Designing an antibody Fv against DivK

A binder for this site on DivK, a bacterial polar-differentiation response regulator, has to cover a surface where nonpolar and charged groups lie side by side. A helix and its neighbouring loops present prolines and aliphatic side chains among arginines, a lysine and acidic residues. Burying hydrocarbon is generally favorable, but taking water away from a charge is costly unless a polar partner replaces it.

The target sequence is: MAKILIVEDTPANMRLLIVILEKAGHRLLLAPVASEGILIAQQEQPDLILMDVQLPGMNGLEATRLLKADPVTQGIPVIAITAFAMSGDKEYFINAGCDGYLAKPIRYKELLAAVENALKK

The starting Fv is: VH: QVQLQQSGTELKKPGASVKISCKATGYDFAKYLLEWIKQRPGHGLEWIGEILPILDYINYNENFKGKATFTANTSSNTVYMQLSSLTSEDSAVYYCARLNEDDGIRYWGQGTLVTVSA VL: DIVMTQSQKFMSTSVGDRVSVTCKASQNVYNFLAWYQEKPGQSPKTLIYSASKRASGVPDRFTGSASGTDFTLTITNVQSEDLAEYFCQQEYSTPYTFGGGTKLEIK

Predicted starting complex, target first:
Amino acid sequence: MAKILIVEDTPANMRLLIVILEKAGHRLLLAPVASEGILIAQQEQPDLILMDVQLPGMNGLEATRLLKADPVTQGIPVIAITAFAMSGDKEYFINAGCDGYLAKPIRYKELLAAVENALKK
Amino acid sequence: QVQLQQSGTELKKPGASVKISCKATGYDFAKYLLEWIKQRPGHGLEWIGEILPILDYINYNENFKGKATFTANTSSNTVYMQLSSLTSEDSAVYYCARLNEDDGIRYWGQGTLVTVSA
Amino acid sequence: DIVMTQSQKFMSTSVGDRVSVTCKASQNVYNFLAWYQEKPGQSPKTLIYSASKRASGVPDRFTGSASGTDFTLTITNVQSEDLAEYFCQQEYSTPYTFGGGTKLEIK
Repeated sequence: MAKILIVEDTPANMRLLIVILEKAGHRLLLAPVASEGILIAQQEQPDLILMDVQLPGMNGLEATRLLKADPVTQGIPVIAITAFAMSGDKEYFINAGCDGYLAKPIRYKELLAAVENALKK
Repeated sequence: QVQLQQSGTELKKPGASVKISCKATGYDFAKYLLEWIKQRPGHGLEWIGEILPILDYINYNENFKGKATFTANTSSNTVYMQLSSLTSEDSAVYYCARLNEDDGIRYWGQGTLVTVSA
Repeated sequence: DIVMTQSQKFMSTSVGDRVSVTCKASQNVYNFLAWYQEKPGQSPKTLIYSASKRASGVPDRFTGSASGTDFTLTITNVQSEDLAEYFCQQEYSTPYTFGGGTKLEIK
């Protein structure tokens, strides 16, 4: 059981992530907005963050950079979730400090494997 | 193209049960959330609950626990909703709907009219 | 349960007009709100999701906006085919409740 923060502005994606991760026994924190996600990460110290890259306002990579620059949250692994399957774009995720990435549409086995891997330190 | 085809009109007496089917085509239904919605004339829409067949996940609106039961047959791409102990308040059009994670759009079935009368 | 209120049950307008259908949530639902159109004899169709994003194939004359817990569907240059009932739905917390609907008549 891990405490997982989900930052996602799309209700359908949020709901799917909730269903999969709760079924797997994880406790969830929800943030529809990146700035709220950063605050929750600071306050609640989740074991893992799932960060949607495509967020209105502050995008998820920008939010990840802020989390990784802050000593309070820099140790929390971040998995990026992206609608774009992009050859050559892995460098943007690495440069932002992401510890993994998943492409939409989310496949439950891939999500669970990525979460399990990120929780192994 | 996603399509949801529901079973036809049902005429029932109070106290009976009814089983409504929702057959999916154009996608692997087991991997997507499917919902049921009730529409009574003049009373708007009520969310009944959701099912995700690949995970054996079901979540009911509290107001429909004991009234509605969801099942799925993965070999036929079909979800069922059974309504038990029918009363006149169960007379409604019932929709199945699928929420598409990629764009947040619901694809609705054509609706199934259930009429309960003595 | 989160209550969604559409205070206008019935509205009448003319082709070419601008109309606004409103929906109020009883608590914060962020942008987790959808608008649906139900034409006579047809099942509901998604117009707007995430409060302001148009569904594929929906004309630009339909726009969604939000201010706190107040949500608005605006239809500009109303067309005769816009005769329908319009519902909001919150998608933040189960049960995903709907507004009572607003019937739009076109003269």

Numbering runs sequentially along each chain and does not follow an antibody scheme. At the start, the heavy-chain CDR loops lie mostly against the target helix that carries Arg15 and Val19, while the light-chain loops meet the region around target Asp9, Pro11 and Pro32. Structures and outcomes alike come from computer prediction, with no laboratory measurement behind them. Each trial modifies the running best and is compared with it.

1. The replacement is heavy-chain E101Q in CDR-H3, where the glutamate lies against target Ala12 and Leu16 and has a backbone hydrogen bond to Asn13. Predicted affinity is higher, and the variant becomes the running best. Gln101 keeps both packing contacts, though the hydrogen bond disappears. A neutral amide is probably cheaper than a carboxylate to bury beside these nonpolar residues.

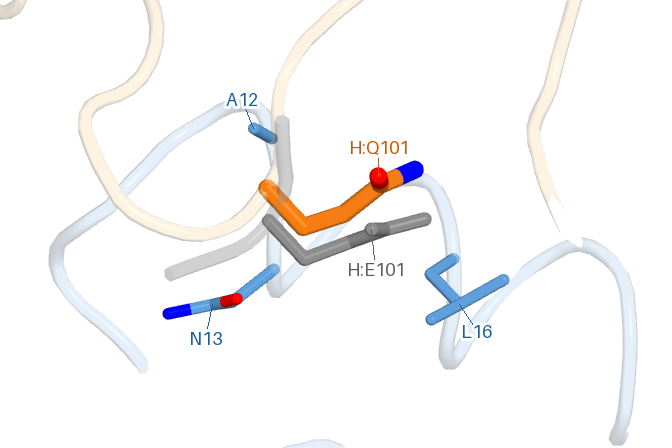
Heavy-chain E101Q is shown with the old side chain in gray, the new one in orange, and target Ala12, Asn13 and Leu16 in blue. Throughout, dashed lines are the polar contacts of just the one model drawn; the text goes by what most predictions agree on, which may be fewer bonds.

2. Light-chain E91L changes a CDR-L3 glutamate that rests against target Pro11. The design ranks worse, so Glu91 stays. Leucine also meets Pro11, and heavy-chain Leu55 gains a backbone hydrogen bond to target Lys23. These contacts do not explain the decline.

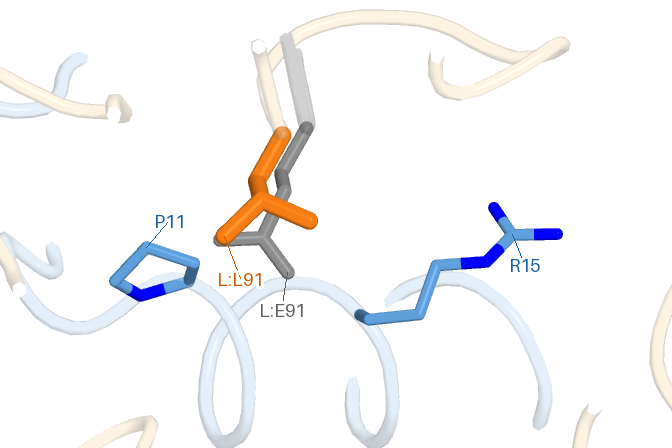
Light-chain E91L is shown beside target Pro11 and Arg15.

3. Heavy-chain L33R puts arginine in CDR-H1, in place of a leucine that contacts target Arg15 and Val19. Predicted affinity is far lower, and the replacement is dropped. The complex cannot be modelled reliably, leaving the new contacts unknown. A long cation probably fits poorly between another arginine and a nonpolar valine.

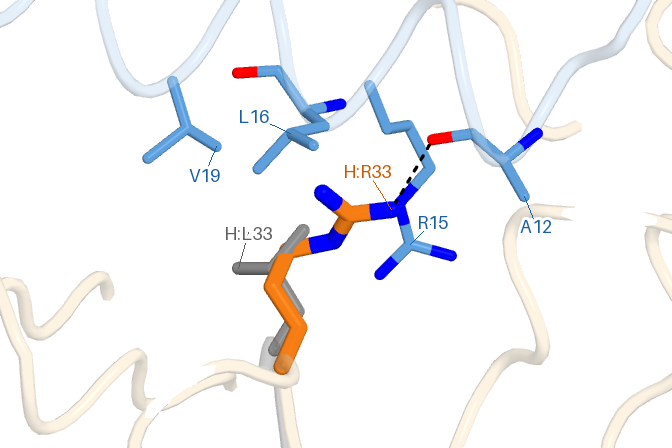
Heavy-chain L33R appears with target Ala12, Arg15, Leu16 and Val19.

4. Light-chain F32R replaces a CDR-L1 ring that lies against target Asp9, Pro11, Met14 and Pro32. This variant ranks far worse and is discarded. No dependable binding arrangement emerges. Although arginine could in principle pair with Asp9, it likely cannot supply the broad nonpolar face that suits the prolines and methionine.

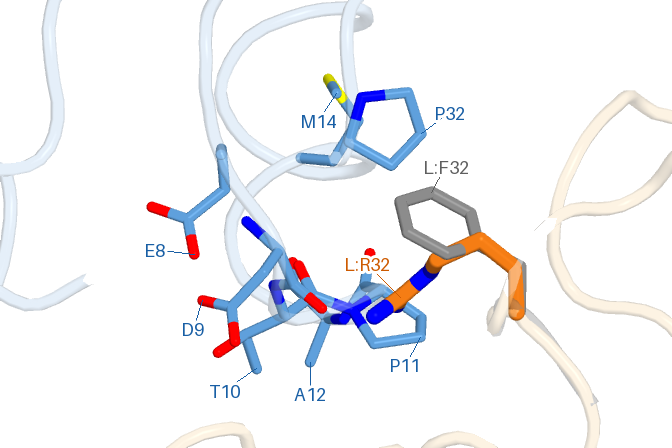
Light-chain F32R is laid onto the earlier design's pose, near target Asp9, Pro11, Met14 and Pro32.

5. Light-chain F32P exchanges the same phenylalanine, with the same target neighbours, for proline. The result is a far lower predicted affinity, and Phe32 remains. The binder's placement is again uncertain. Proline is nonpolar but short, and it restricts the backbone, so lost reach or an altered loop shape may be responsible.

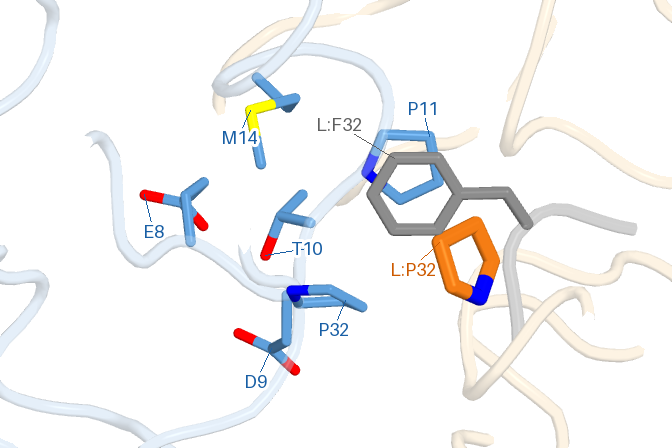
Light-chain F32P is drawn among target Asp9, Pro11, Met14 and Pro32.

6. Heavy-chain L33K puts lysine where leucine meets target Arg15 and Val19. It ranks far worse, leaving the running best unchanged. The prediction offers no trustworthy geometry, but the agreement with L33R suggests that positive charge is unwelcome this close to Arg15.

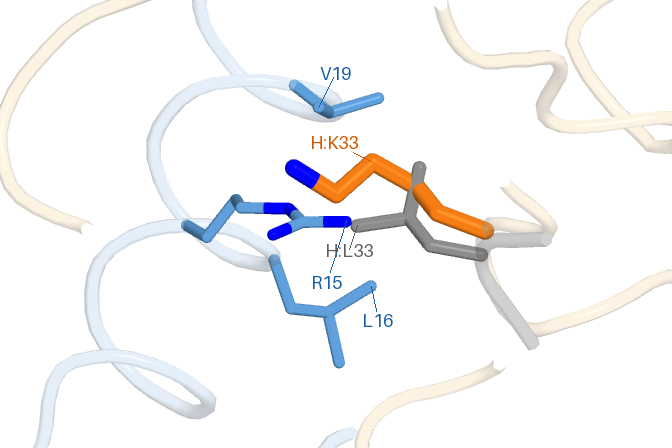
Heavy-chain L33K is superimposed on the earlier design's pose, with target Arg15, Leu16 and Val19.

7. Heavy-chain L33F replaces that leucine beside target Arg15 and Val19 with an aromatic residue. Predicted affinity is about the same, and leucine is retained. Phe33 keeps both contacts and adds target Leu16. Heavy-chain Leu55 gains a backbone hydrogen bond to target Lys23, while heavy-chain Leu52 loses contact with Val19. The position seems to tolerate nonpolar bulk much more readily than positive charge.

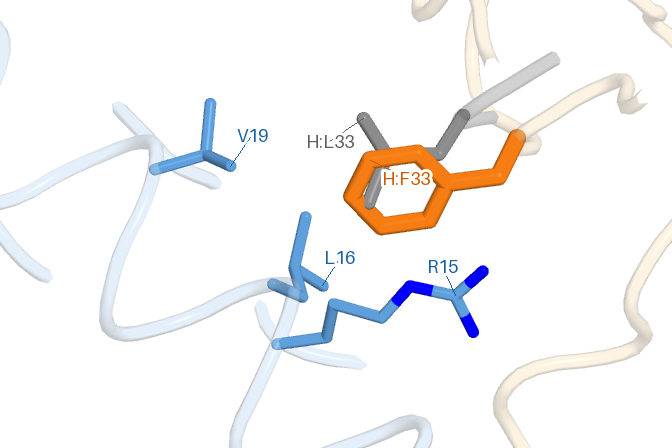
Heavy-chain L33F is shown with target Arg15, Leu16 and Val19.

8. Heavy-chain I54V shortens a CDR-H2 side chain that leans on target Tyr108. The ranking is essentially unchanged, so Ile54 stays. Valine still reaches the tyrosine, which suggests that isoleucine's extra carbon contributes little.

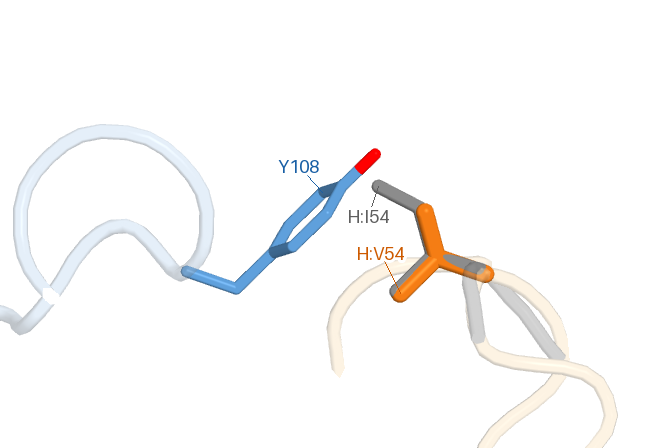
Heavy-chain I54V appears next to target Tyr108.

9. Heavy-chain Y57H changes a CDR-H2 tyrosine in contact with target Val19. The design ranks better and is carried forward. His57 still meets Val19, heavy-chain Leu55 gains the backbone hydrogen bond to target Lys23, and heavy-chain Leu52 loses its Val19 contact. The smaller ring may let the loop settle differently, but the same shifts bring no gain in trial 7, so the cause is unclear.

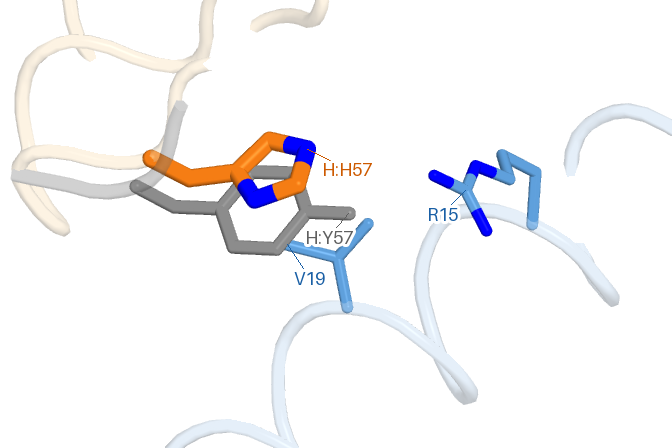
Heavy-chain Y57H is drawn with target Arg15 and Val19.

10. This trial combines heavy-chain L55P and D56G in CDR-H2 with light-chain F32S. Leu55 contacts target Ile20 and Tyr108 and has a backbone hydrogen bond to target Lys23, which Asp56 only grazes. Phe32 covers target Asp9, Thr10, Pro11, Met14 and Pro32. Predicted affinity is lower, and none of the replacements is kept. In the binder, Pro55 retains only the Tyr108 contact, Gly56 has no consistent partner, and Ser32 just brushes Pro11. Heavy-chain Ile54 leaves Tyr108, and light-chain hydrogen bonds to target Asp9 and Arg15 vanish. New contacts, including a salt bridge from heavy-chain Glu35 to Arg15, apparently do not compensate. Lost nonpolar coverage is a plausible cause, though no single replacement can be blamed.

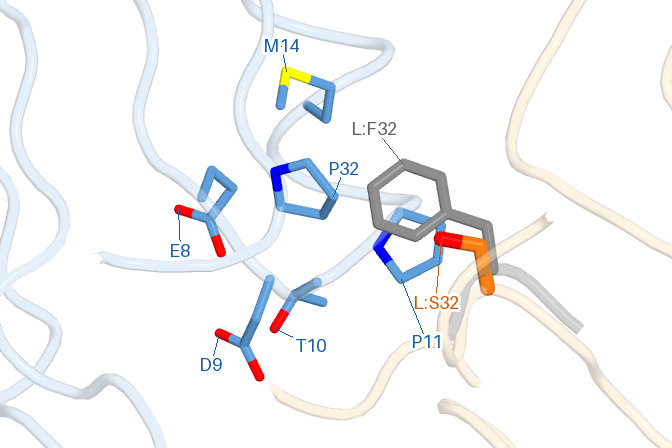
Light-chain F32S is shown near target Asp9, Thr10, Pro11, Met14 and Pro32.

11. Heavy-chain K31E reverses the charge of a CDR-H1 lysine that has no lasting contact with the target. With a higher predicted affinity, this becomes the running best. Glu31 forms a salt bridge with target Arg107, and heavy-chain Leu52 regains target Val19. The likely benefit is that a possible repulsion becomes an attraction.

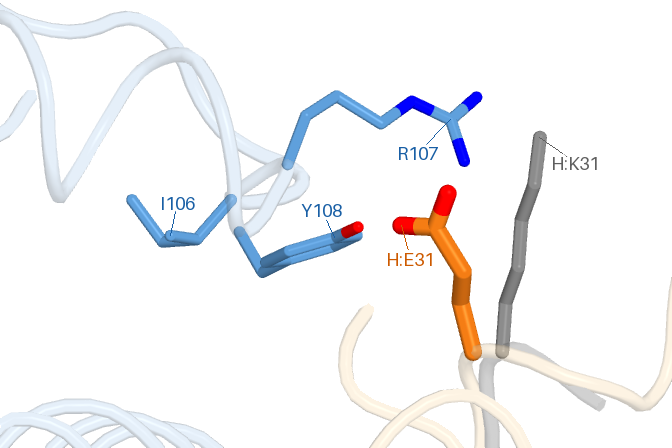
Heavy-chain K31E appears with target Ile106, Arg107 and Tyr108.

12. Heavy-chain L55I moves the branch point of the leucine that contacts target Ile20 and Tyr108 and has a backbone hydrogen bond to Lys23. The variant ranks about level and is not adopted. Ile55 keeps these interactions and adds packing against target Val19 and Lys23. Either isomer seems to cover the patch adequately, and touching more residues need not raise predicted affinity.

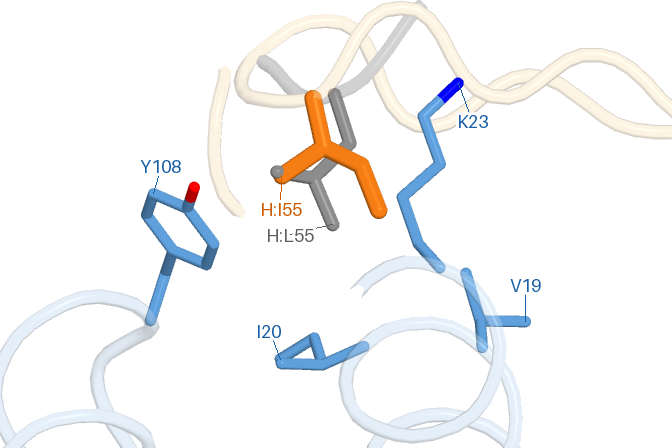
Heavy-chain L55I is drawn with target Val19, Ile20, Lys23 and Tyr108.

13. Heavy-chain L33I comes together with light-chain Y92W and Y96W in CDR-L3. Beforehand, Leu33 meets target Arg15 and Val19, Tyr92 skims target Pro32, and Tyr96 both lies against Arg15 and hydrogen-bonds to it. The combination ranks better, and all three are kept. Ile33 contacts target Arg15 and Leu16, Trp92 reaches target Leu30, and Trp96 rests against Arg15 without the hydrogen bond. Heavy-chain Gln101 gains target Pro105, while light-chain Tyr30 loses target Glu36. The larger rings may improve coverage, and indole generally pairs well with arginine, but the individual contributions cannot be separated.

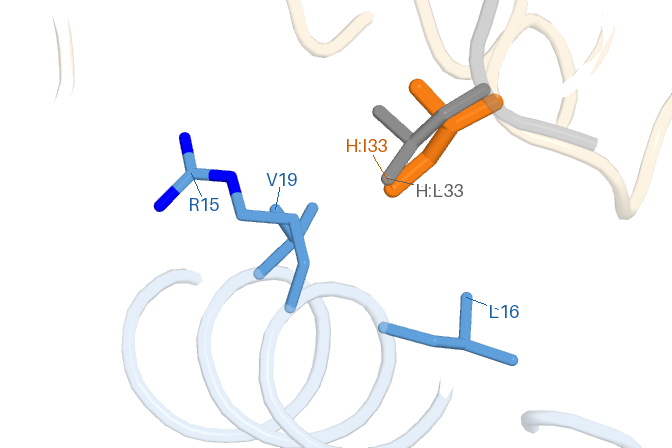
Heavy-chain L33I is shown beside target Arg15, Leu16 and Val19.

14. Light-chain E91L is tried in this new background, where the glutamate still contacts target Pro11. Predicted affinity hardly changes, and the running best stands. Leu91 keeps the Pro11 contact. Heavy-chain Asp28 gains a salt bridge with target Arg107, heavy-chain Tyr32 and Leu52 take over target Leu16 from Ile33 and Gln101, and heavy-chain Leu99 loses target Arg15. These shifts may cancel out, and the contrast with trial 2 suggests that the replacement's effect depends on its surroundings.

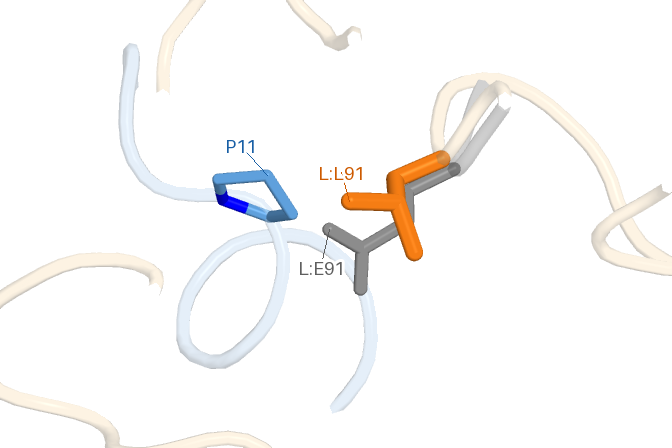
Light-chain E91L appears beside target Pro11.

15. Heavy-chain N100R and G104S in CDR-H3 are combined with light-chain E91L. Asn100 has only marginal contact with target Ala12, as does Gly104 with target Thr10 and Ala12, while Glu91 lies against Pro11. Predicted affinity is higher, and the set is carried forward. Ser104 meets Pro11 and hydrogen-bonds to the Ala12 backbone, Arg100 only grazes Ala12, and Leu91 stays on Pro11. Heavy-chain Asp28 pairs with target Arg107, and heavy-chain Tyr32 contacts target Leu16 and hydrogen-bonds to the Ile106 backbone. Heavy-chain Ile33 and Leu99 lose target Leu16 and Arg15 respectively, and heavy-chain Leu55 loses its hydrogen bond to target Lys23. Because E91L alone is neutral in this background, the gain probably requires at least one heavy-chain replacement. The serine hydrogen bond is a plausible contributor, but no variant isolates it.

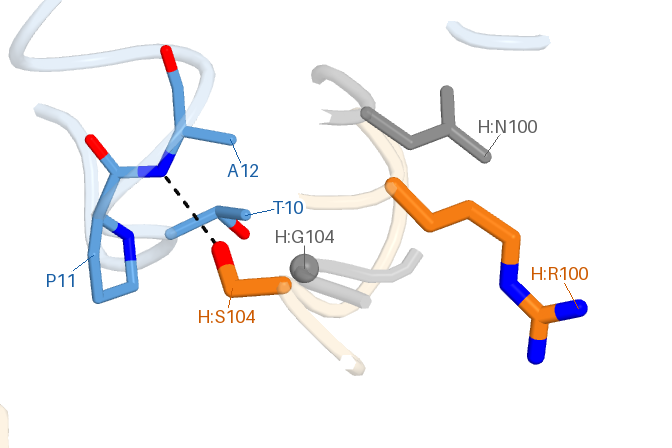
Heavy-chain G104S and N100R are drawn with target Thr10, Pro11 and Ala12.

The design from trial 15 is the overall best. It ranks far better than the start, and its interface is predicted with confidence. It carries heavy-chain K31E, L33I, Y57H, N100R, E101Q and G104S, with light-chain E91L, Y92W and Y96W.

Its sequence is: VH: QVQLQQSGTELKKPGASVKISCKATGYDFAEYILEWIKQRPGHGLEWIGEILPILDHINYNENFKGKATFTANTSSNTVYMQLSSLTSEDSAVYYCARLRQDDSIRYWGQGTLVTVSA VL: DIVMTQSQKFMSTSVGDRVSVTCKASQNVYNFLAWYQEKPGQSPKTLIYSASKRASGVPDRFTGSASGTDFTLTITNVQSEDLAEYFCQQLWSTPWTFGGGTKLEIK

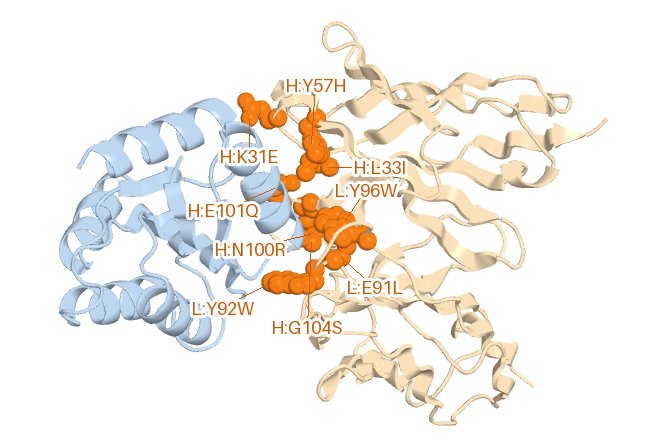
The whole final complex is shown with the target in pale blue, the binder in pale orange, and side chains that differ from the start as orange spheres.

Against this target, the predictions favor nonpolar coverage with well-placed polar partners. Light-chain position 32 does best with phenylalanine, whose ring spans target Pro11, Met14 and Pro32. Heavy-chain position 33 suits an uncharged hydrophobic residue beside target Arg15. Branched aliphatic residues at heavy-chain positions 52, 54 and 55 cover target Leu16, Val19, Ile20 and Tyr108, with some freedom of shape at 54 and 55. Histidine is preferred to tyrosine at heavy-chain position 57, and glutamine to glutamate at heavy-chain position 101.

The predictions also favor acidic residues near the target's arginines. Heavy-chain Glu50 pairs with Arg15, and heavy-chain Asp28 and Glu31 lie by Arg107, with Asp28 holding the salt bridge in the final model. Tryptophans at light-chain positions 92 and 96 and serine at heavy-chain position 104 are supported only as parts of combinations. The changes most clearly disfavored are a positive charge at heavy-chain position 33 and loss of the aromatic ring at light-chain position 32.